A minibinder against a VapC45 PIN-like domain

A phenylalanine stood in the middle of our site, on a target strand flanked by helices. That target was the VapC45 PIN-like domain-containing protein of Microcystis aeruginosa, and we began with a 94-residue minibinder. All the structures and shifts in binding were computational predictions, and none was measured.

The target: MTYQYTYFIDRTLGKSIGEALQEIGVKIEFHHAHFAPDAPDTEWLPIVSQRGWIVLTKDVNIGRNILEVQQIARYQAQVFVLVSGNLPRQTMINIFVETIDKIERITQDN

The starting binder: QKIKLSKKYAIQPIDPGDIEGVEKRYELYLLNEDEDEDEDEDDDKQLGFVILDKNGKLLDYVPFLYLDEDENISVGEFKKIFDKYIKKLIKKIQ

In silico complex, binder last:
């Protein structure tokens, strides 16, 4: 029980990675459990931010439009964009575990 | 076009619209250290972006974490870079 924060997994990250993180005790919330598949970022960003969830996304274009920028700033969204190539699943799981530890330290230092 | 903050770091203003009074997004980049490479090519690495108000106050930041690399900029390091160059950044956005 070393993980302090809840992580919201958007649709770009994939369900299998989130499930693997849950198995090791990371608190994960999935986009599909809370929002319609076509819910725009401007709808869910305020909601997950007010719940104190850290957003993990592979979408490098998050915040491209003005409404998304406004929602990120207004609600103090905690968003981490994860950049990777296609790697074997177990390699990705190991990397995500290390990344969660880094995110925990980054967020606590604020 | 990127605005050079130091030998190592630059920002690029990315304005989703030219709307007065709206928060502005700026991409932070790590510049290529090797001057012998083609400086005209865009091989700089995006470290993330920041959102500032009209007065240059930091409202939020979104780090990029490179999963297949051993080193990533922490939130503290990202803020340290920004804080070091805040006055130069304010002049550029005004």
């Amino acid at each position: 029980m070393t993980y302090q924060y809840t992580y919201f997994i958007d649709r770009t990250l994939g369900k299998s990675i989130g499930e693997a993180l849950q198995e090791i005790g990371v608190k994960i919330e999935f986009h599909h459990a809370h929002f319609a598949p076509d819910a725009p970022d401007t709808e869910w960003l305020p909601i997950v931010s007010q719940r104190g969830w850290i957003v993990l996304t592979k979408d490098v274009n998050i915040g491209r439009n003005i409404l998304e920028v406004q929602q990120i700033a207004r609600y103090q969204a905690q968003v981490f964009v994860l950049v990777s190539g296609n790697l074997p699943r177990q390699t990705m799981i190991n990397i995500f575990v290390e990344t969660i530890d880094k995110i925990e330290r980054i967020t606590q230092d604020n | 076009q990127k605005i050079k903050l130091s030998k190592k770091y630059a920002i690029q203003p990315i304005d989703p619209g030219d709307i007065e009074g709206v928060e502005k997004r700026y991409e932070l980049y790590l510049l290529n250290e090797d001057e012998d490479e083609d400086e005209d090519e865009d091989d700089d690495k995006q470290l993330g972006f920041v959102i500032l108000d009209k007065n240059g106050k930091l409202l939020d930041y979104v780090p990029f974490l490179y999963l297949d690399e051993d080193e990533n900029i922490s939130v503290g390091e990202f803020k340290k870079i920004f804080d070091k160059y805040i006055k130069k950044l304010i002049k550029k956005i005004q």

The phenylalanine was Phe80. The binder's fourth strand ran beside it, pairing its backbone with the target's Val81 and Val83, while other binder residues covered the target helix bearing Ile66, Val69 and Ile72. Each design mutated the best binder so far, which I'll call the template. Mutated residues were always the binder's, and the partners I name for them were the target's.

We began on the fourth strand, with tryptophan in place of Tyr66 and tyrosine in place of Leu67. The calculation strongly disfavored the pair. Tryptophan still lay against Val83, but where leucine had nestled among Leu82, Ser84, Ile95, Phe96 and Thr99, the tyrosine ring packed only against Ile95, and the binder shifted. That hollow may have been too tight for a ring.

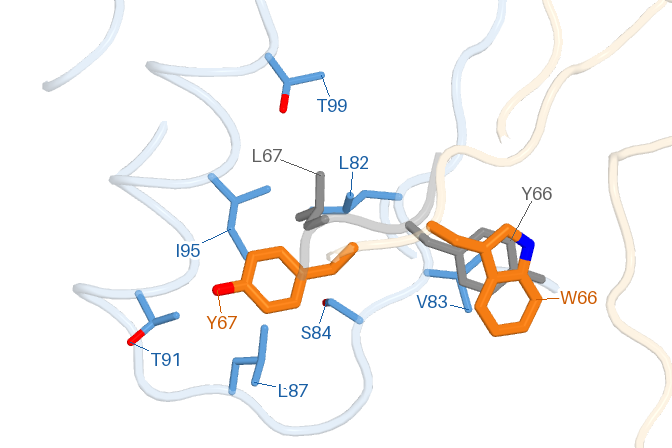
Tyrosine in place of Leu67 and tryptophan in place of Tyr66 near the target's Leu82, Val83 and Ile95, with old side chains gray, new ones orange and target residues blue. Dashes in these pictures mark polar contacts in a single prediction; the discussion ignores those that don't recur across predictions.

Next came alanine in place of Pro16, valine in place of Phe49, glutamine in place of Tyr61 and phenylalanine in place of Lys79. Predicted binding was greatly reduced, with no reliable placement of the binder. Pro16 had rested on Ile66, Phe49 had grazed Ile62 and Ile72, and Tyr61 had hydrogen-bonded to Asn110. No single mutation could be blamed.

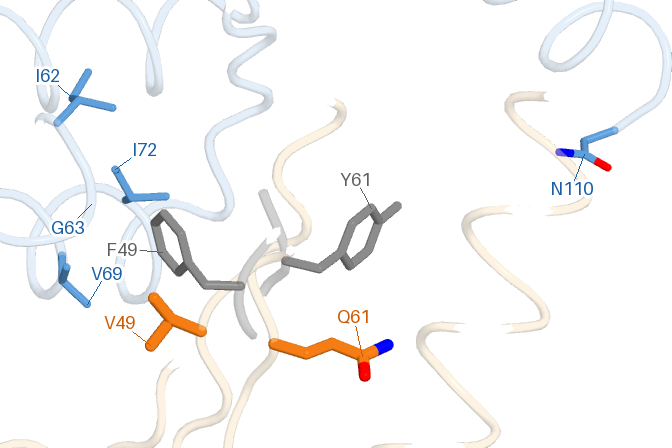
Valine in place of Phe49 and glutamine in place of Tyr61, with the target's Ile62, Ile72 and Asn110.

With threonine in place of Ile19 and asparagine in place of Asp70, predicted binding was essentially unchanged. These loop residues had only brushed Ile66 and Lys102, respectively, so there was probably little to lose. We kept the template.

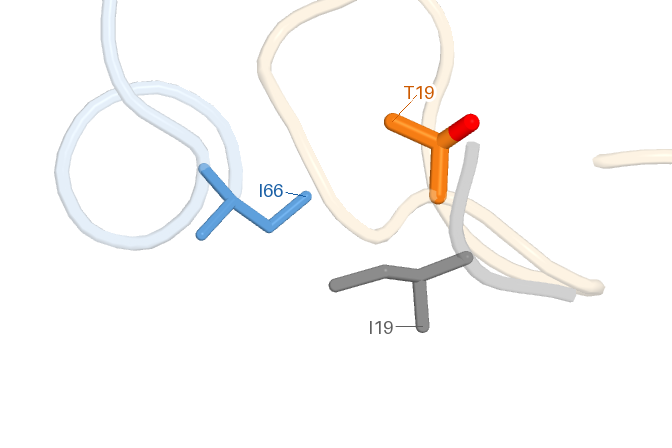
Threonine in place of Ile19, beside the target's Ile66.

Valine in place of Ile19, together with asparagine in place of Asp60, made the modelled interaction stronger. On the fourth strand, aspartate had hydrogen-bonded to the backbone of Ala77; asparagine bonded to the backbone of Ile72 as well. An amide can donate hydrogen bonds to carbonyls, which a carboxylate cannot, and that plausibly helped. Valine made no lasting contact, though its contribution was not separated. The binder's Glu23 also gained a salt bridge to the target's Arg74. This became the template.

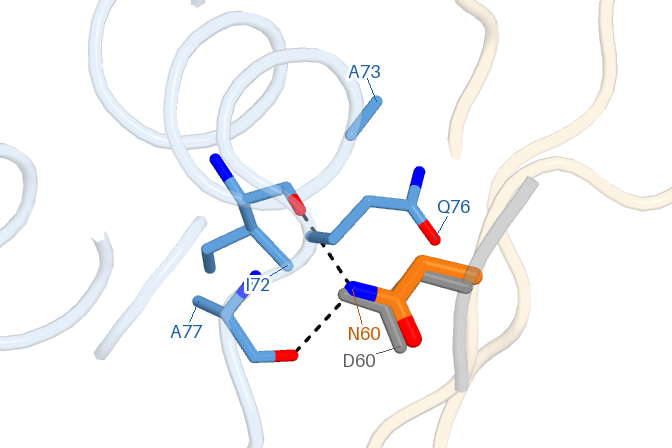
Asparagine in place of Asp60, with the target's Ile72, Gln76 and Ala77.

Leucine in place of Glu27 and valine in place of Leu67 were predicted to destabilize the complex severely. Position 27, on the second strand, lost its salt bridge to Arg64. Valine kept leucine's partners, although a shorter side chain might have filled the hollow less well. Either mutation could have been responsible.

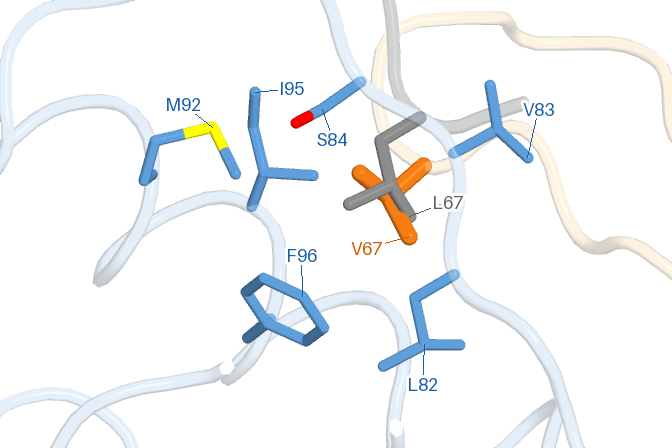
Valine in place of Leu67, among the target's Leu82, Ile95 and Phe96.

We then had glutamate in place of both Arg25 and Tyr61, alanine in place of Pro63 and asparagine in place of Asp68. The modelled interface deteriorated sharply, and the binder moved. Arg25, on the second strand, had hydrogen-bonded to the backbone of Ile62 and Gly63, a job glutamate is poorly equipped for. Position 63 no longer packed against Phe80, and the bonds from 61 to Asn110 and from 68 to Gly85 also vanished.

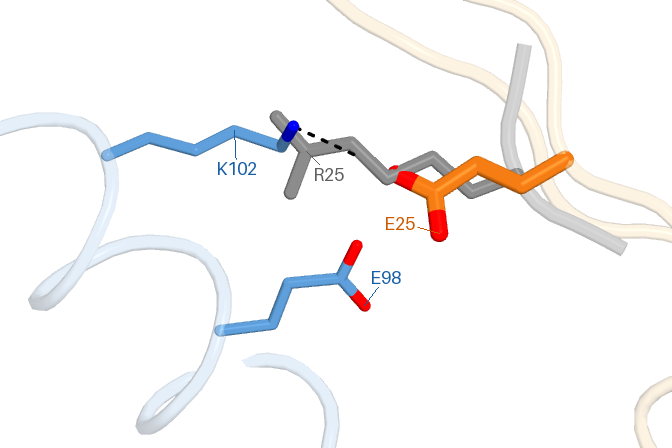
Glutamate in place of Arg25, with the old binder overlaid on the new pose and the target's Glu98 and Lys102 drawn.

Isoleucine in place of Phe49 and glutamate in place of Tyr66 left the modelled interaction much weaker. Position 49, on the third strand, touched the target only lightly with either residue. Glutamate, however, scarcely reached Val83, which tyrosine had covered. Trading a ring for a charge beside that nonpolar residue was a plausible cost.

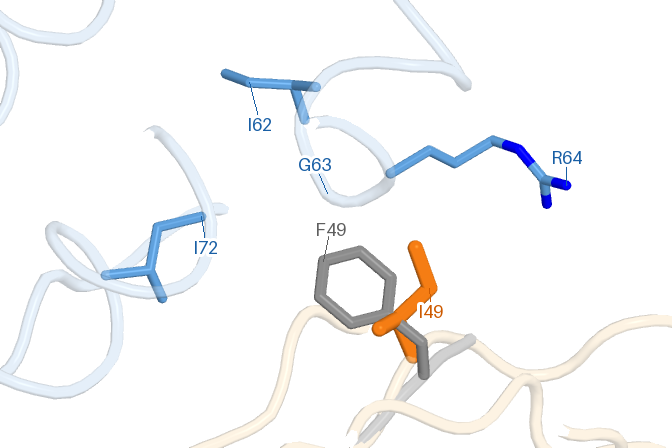
Isoleucine in place of Phe49, near the target's Ile62, Gly63, Arg64 and Ile72.

For glycine in place of Pro16 and alanine in place of Glu23, both in loops, the calculation showed no real preference. Glycine skimmed Ile66 much as proline had. Alanine gave up Gln70 and the Arg74 salt bridge, while the binder's Val19 and Glu20 picked up Gln70. The bridge appeared dispensable, and the template stayed.

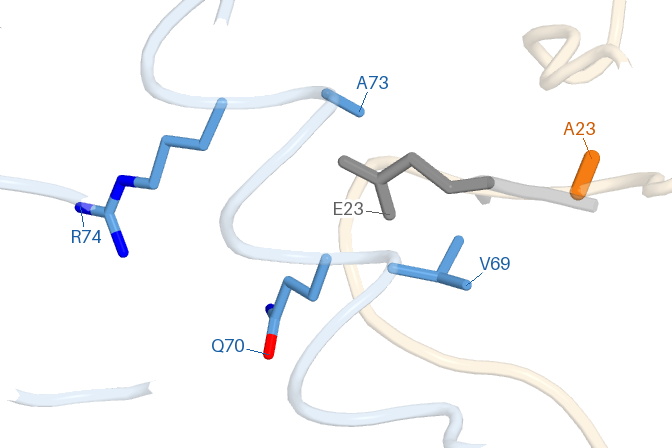
Alanine in place of Glu23, with the target's Gln70 and Arg74.

Glutamine in place of Glu23 with histidine in place of Arg25 reduced predicted binding. Glutamine lost the salt bridge. Histidine held on to Gly63 and Val69 but lost the hydrogen bond to Ile62 and the packing against Arg64. Since removing the bridge had just been tolerated, the shorter reach at 25 was the likelier cause.

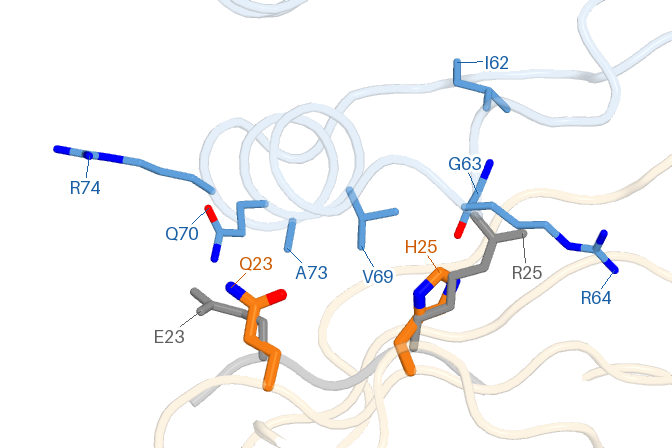
Histidine in place of Arg25 and glutamine in place of Glu23, with the target's Gly63, Val69 and Arg74.

Tryptophan in place of Phe49 and threonine in place of Val62 were disfavored by the calculation. The larger ring packed more closely on Gly63 and Ile72, and threonine, on the fourth strand, still met Val79. A hydroxyl in that greasy spot may have been costly, and neighboring binder contacts with Ile62, Gln70 and Arg74 slipped.

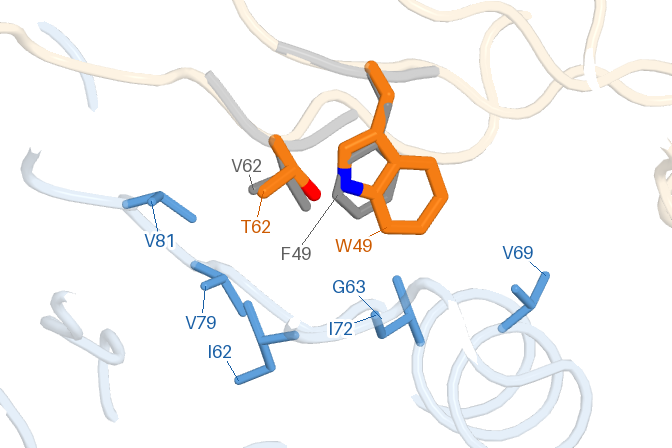
Tryptophan in place of Phe49 and threonine in place of Val62, with the target's Gly63, Ile72 and Val79.

Phenylalanine in place of both Tyr61 and Leu65 left predicted binding about where it was. Without its hydroxyl, position 61 lost Asn110. The ring at 65 kept the backbone pairing, Leu82 and Ile103, and exchanged Phe80 for Lys102 and Ile106. Gains and losses may have cancelled, and neither mutation was carried forward.

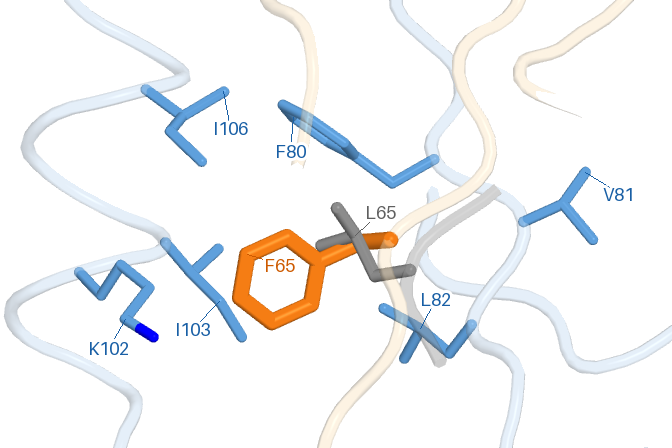
Phenylalanine in place of Leu65, among the target's Phe80, Leu82, Lys102, Ile103 and Ile106.

With valine in place of both Ile51 and Phe64, the modelled interface deteriorated badly. Ile51, on the third strand, had spanned Val69, Ile72 and Ala73, whereas valine reached only Val69. Position 64 kept Val81 and Val83 but lost Val60. Both side chains remained hydrophobic, so the missing bulk probably mattered.

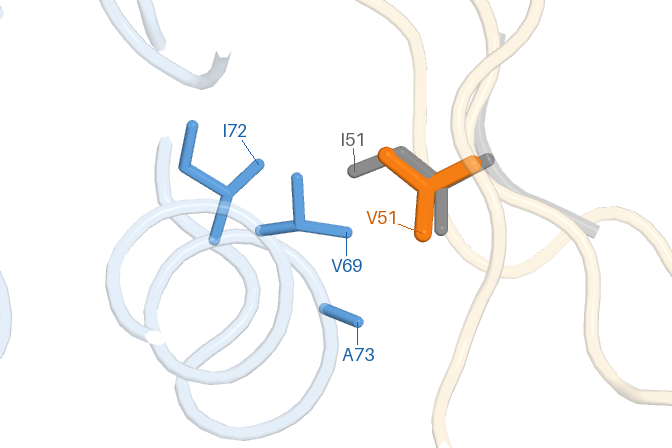
Valine in place of Ile51, facing the target's Val69, Ile72 and Ala73.

Another design had alanine in place of Phe49, glutamate in place of both Phe64 and Leu65, and phenylalanine in place of Tyr66. It was heavily disfavored, and the calculation found no dependable pose. Charges now stood where hydrophobic side chains had met Val60, Phe80 and Leu82, a likely mismatch.

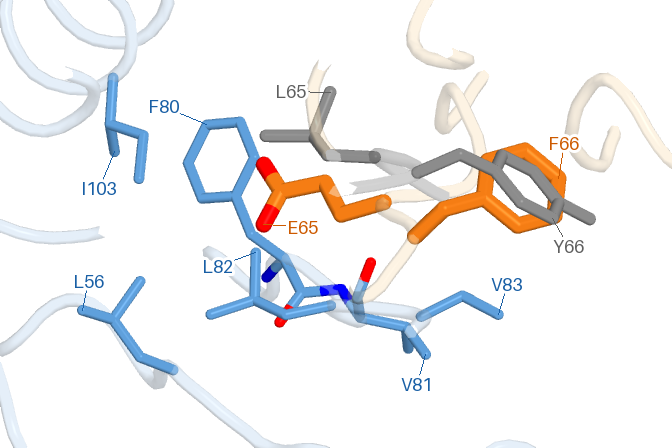
Glutamate in place of Leu65 and phenylalanine in place of Tyr66, superimposed on the template's pose beside the target's Phe80 to Val83.

Isoleucine in place of Asn60, proline in place of Phe64, lysine in place of Leu65 and serine in place of Lys79 made the modelled interaction far weaker, with the binder's position uncertain. Isoleucine could not supply asparagine's hydrogen bonds, proline may have distorted the pairing strand, and lysine brought charge to a nonpolar patch. These effects could not be disentangled.

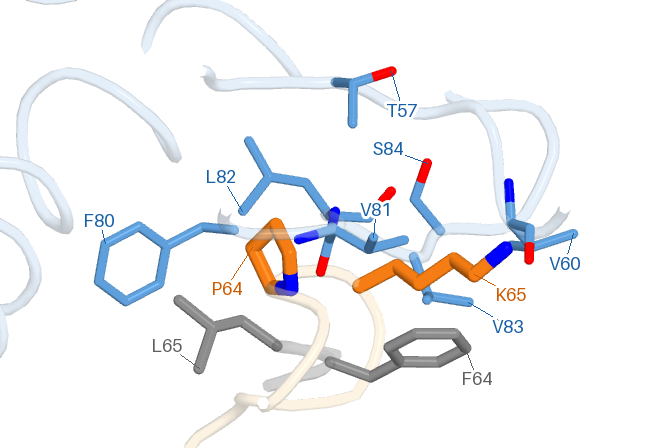
Lysine in place of Leu65 and proline in place of Phe64, superimposed on the template's pose with the target's Val60, Phe80 and Val81.

Alanine in place of Val19 and glutamate in place of Asp68 had little effect on predicted binding. Position 19 stayed clear of the target. In the loop after the fourth strand, glutamate preserved the hydrogen bond to the Gly85 backbone and added packing on Leu87, which was not enough to replace the template.

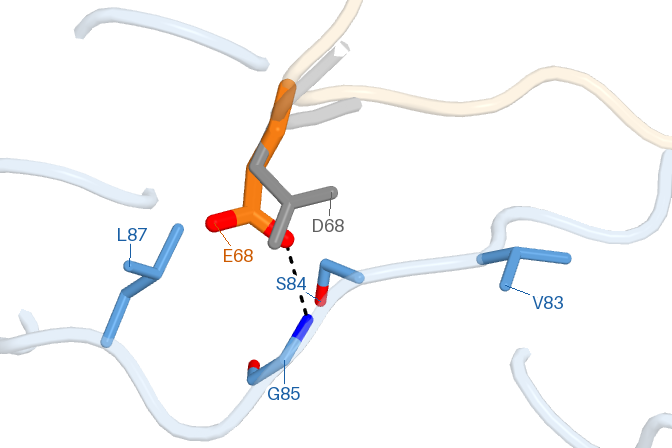
Glutamate in place of Asp68, near the target's Gly85 and Leu87.

Then came alanine in place of Ile14, leucine in place of Pro16, aspartate in place of Asn32 and glycine in place of Leu65. Together they were predicted to stabilize the complex. Leucine packed on Ile66 and Val69, where proline had by then only grazed Ile66, and this extra hydrophobic contact may have helped. Loop positions 14 and 32 made no lasting contact. Glycine surrendered the packing on Phe80, Leu82 and Ile103 yet kept the backbone pairing; the contacts did not explain why that loss was affordable. All four entered the template.

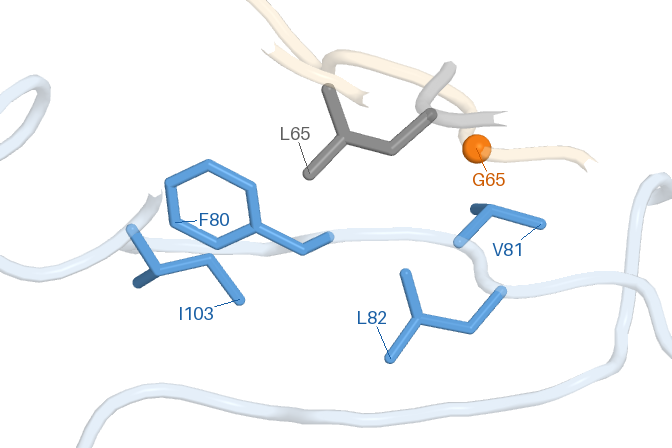
Glycine in place of Leu65, opposite the target's Phe80, Val81, Leu82 and Ile103.

Methionine in place of Leu16 and alanine in place of Pro63 reduced predicted binding steeply. Methionine retained Ile66 and Val69. Alanine kept the backbone bond to Val81 but again let go of Phe80. That made the loss of proline the stronger suspect, although it was never mutated alone.

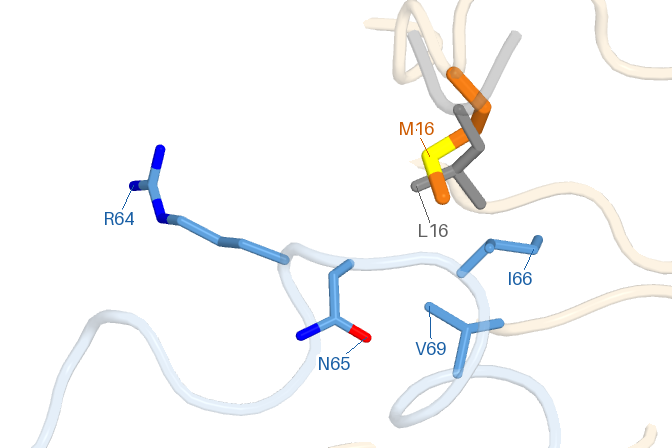
Methionine in place of Leu16, beside the target's Ile66 and Val69.

The best design overall was therefore the template carrying Ala14, Leu16, Val19, Asp32, Asn60 and Gly65. Its interface was modelled with confidence, and its predicted binding was improved over the start.

Its sequence: QKIKLSKKYAIQPADLGDVEGVEKRYELYLLDEDEDEDEDEDDDKQLGFVILDKNGKLLNYVPFGYLDEDENISVGEFKKIFDKYIKKLIKKIQ

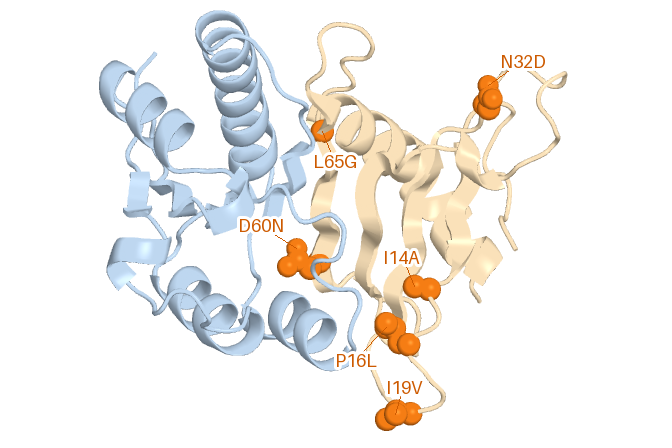
The whole final complex, with the target pale blue, the binder pale orange and side chains that differ from the start as orange spheres.

So what did this target want? With the caution that mutations always came in groups, the predictions favored a binder strand paired with the target's Val81 and Val83, carrying proline at 63 against Phe80, aromatic rings at 64 and 66, and leucine at 67 in the hollow by Ile95 and Phe96. Over the target's Ile66 to Ala73, they favored leucine at binder position 16 and isoleucine at 51. For hydrogen bonds to the target's backbone, they favored arginine at 25 and asparagine at 60. Binder positions 19 and 23 were forgiving, and 65 accepted glycine or phenylalanine. The things to avoid, by these calculations, were charges at 64 to 66, smaller side chains at 51, 63 and 64, and either tyrosine or valine at 67.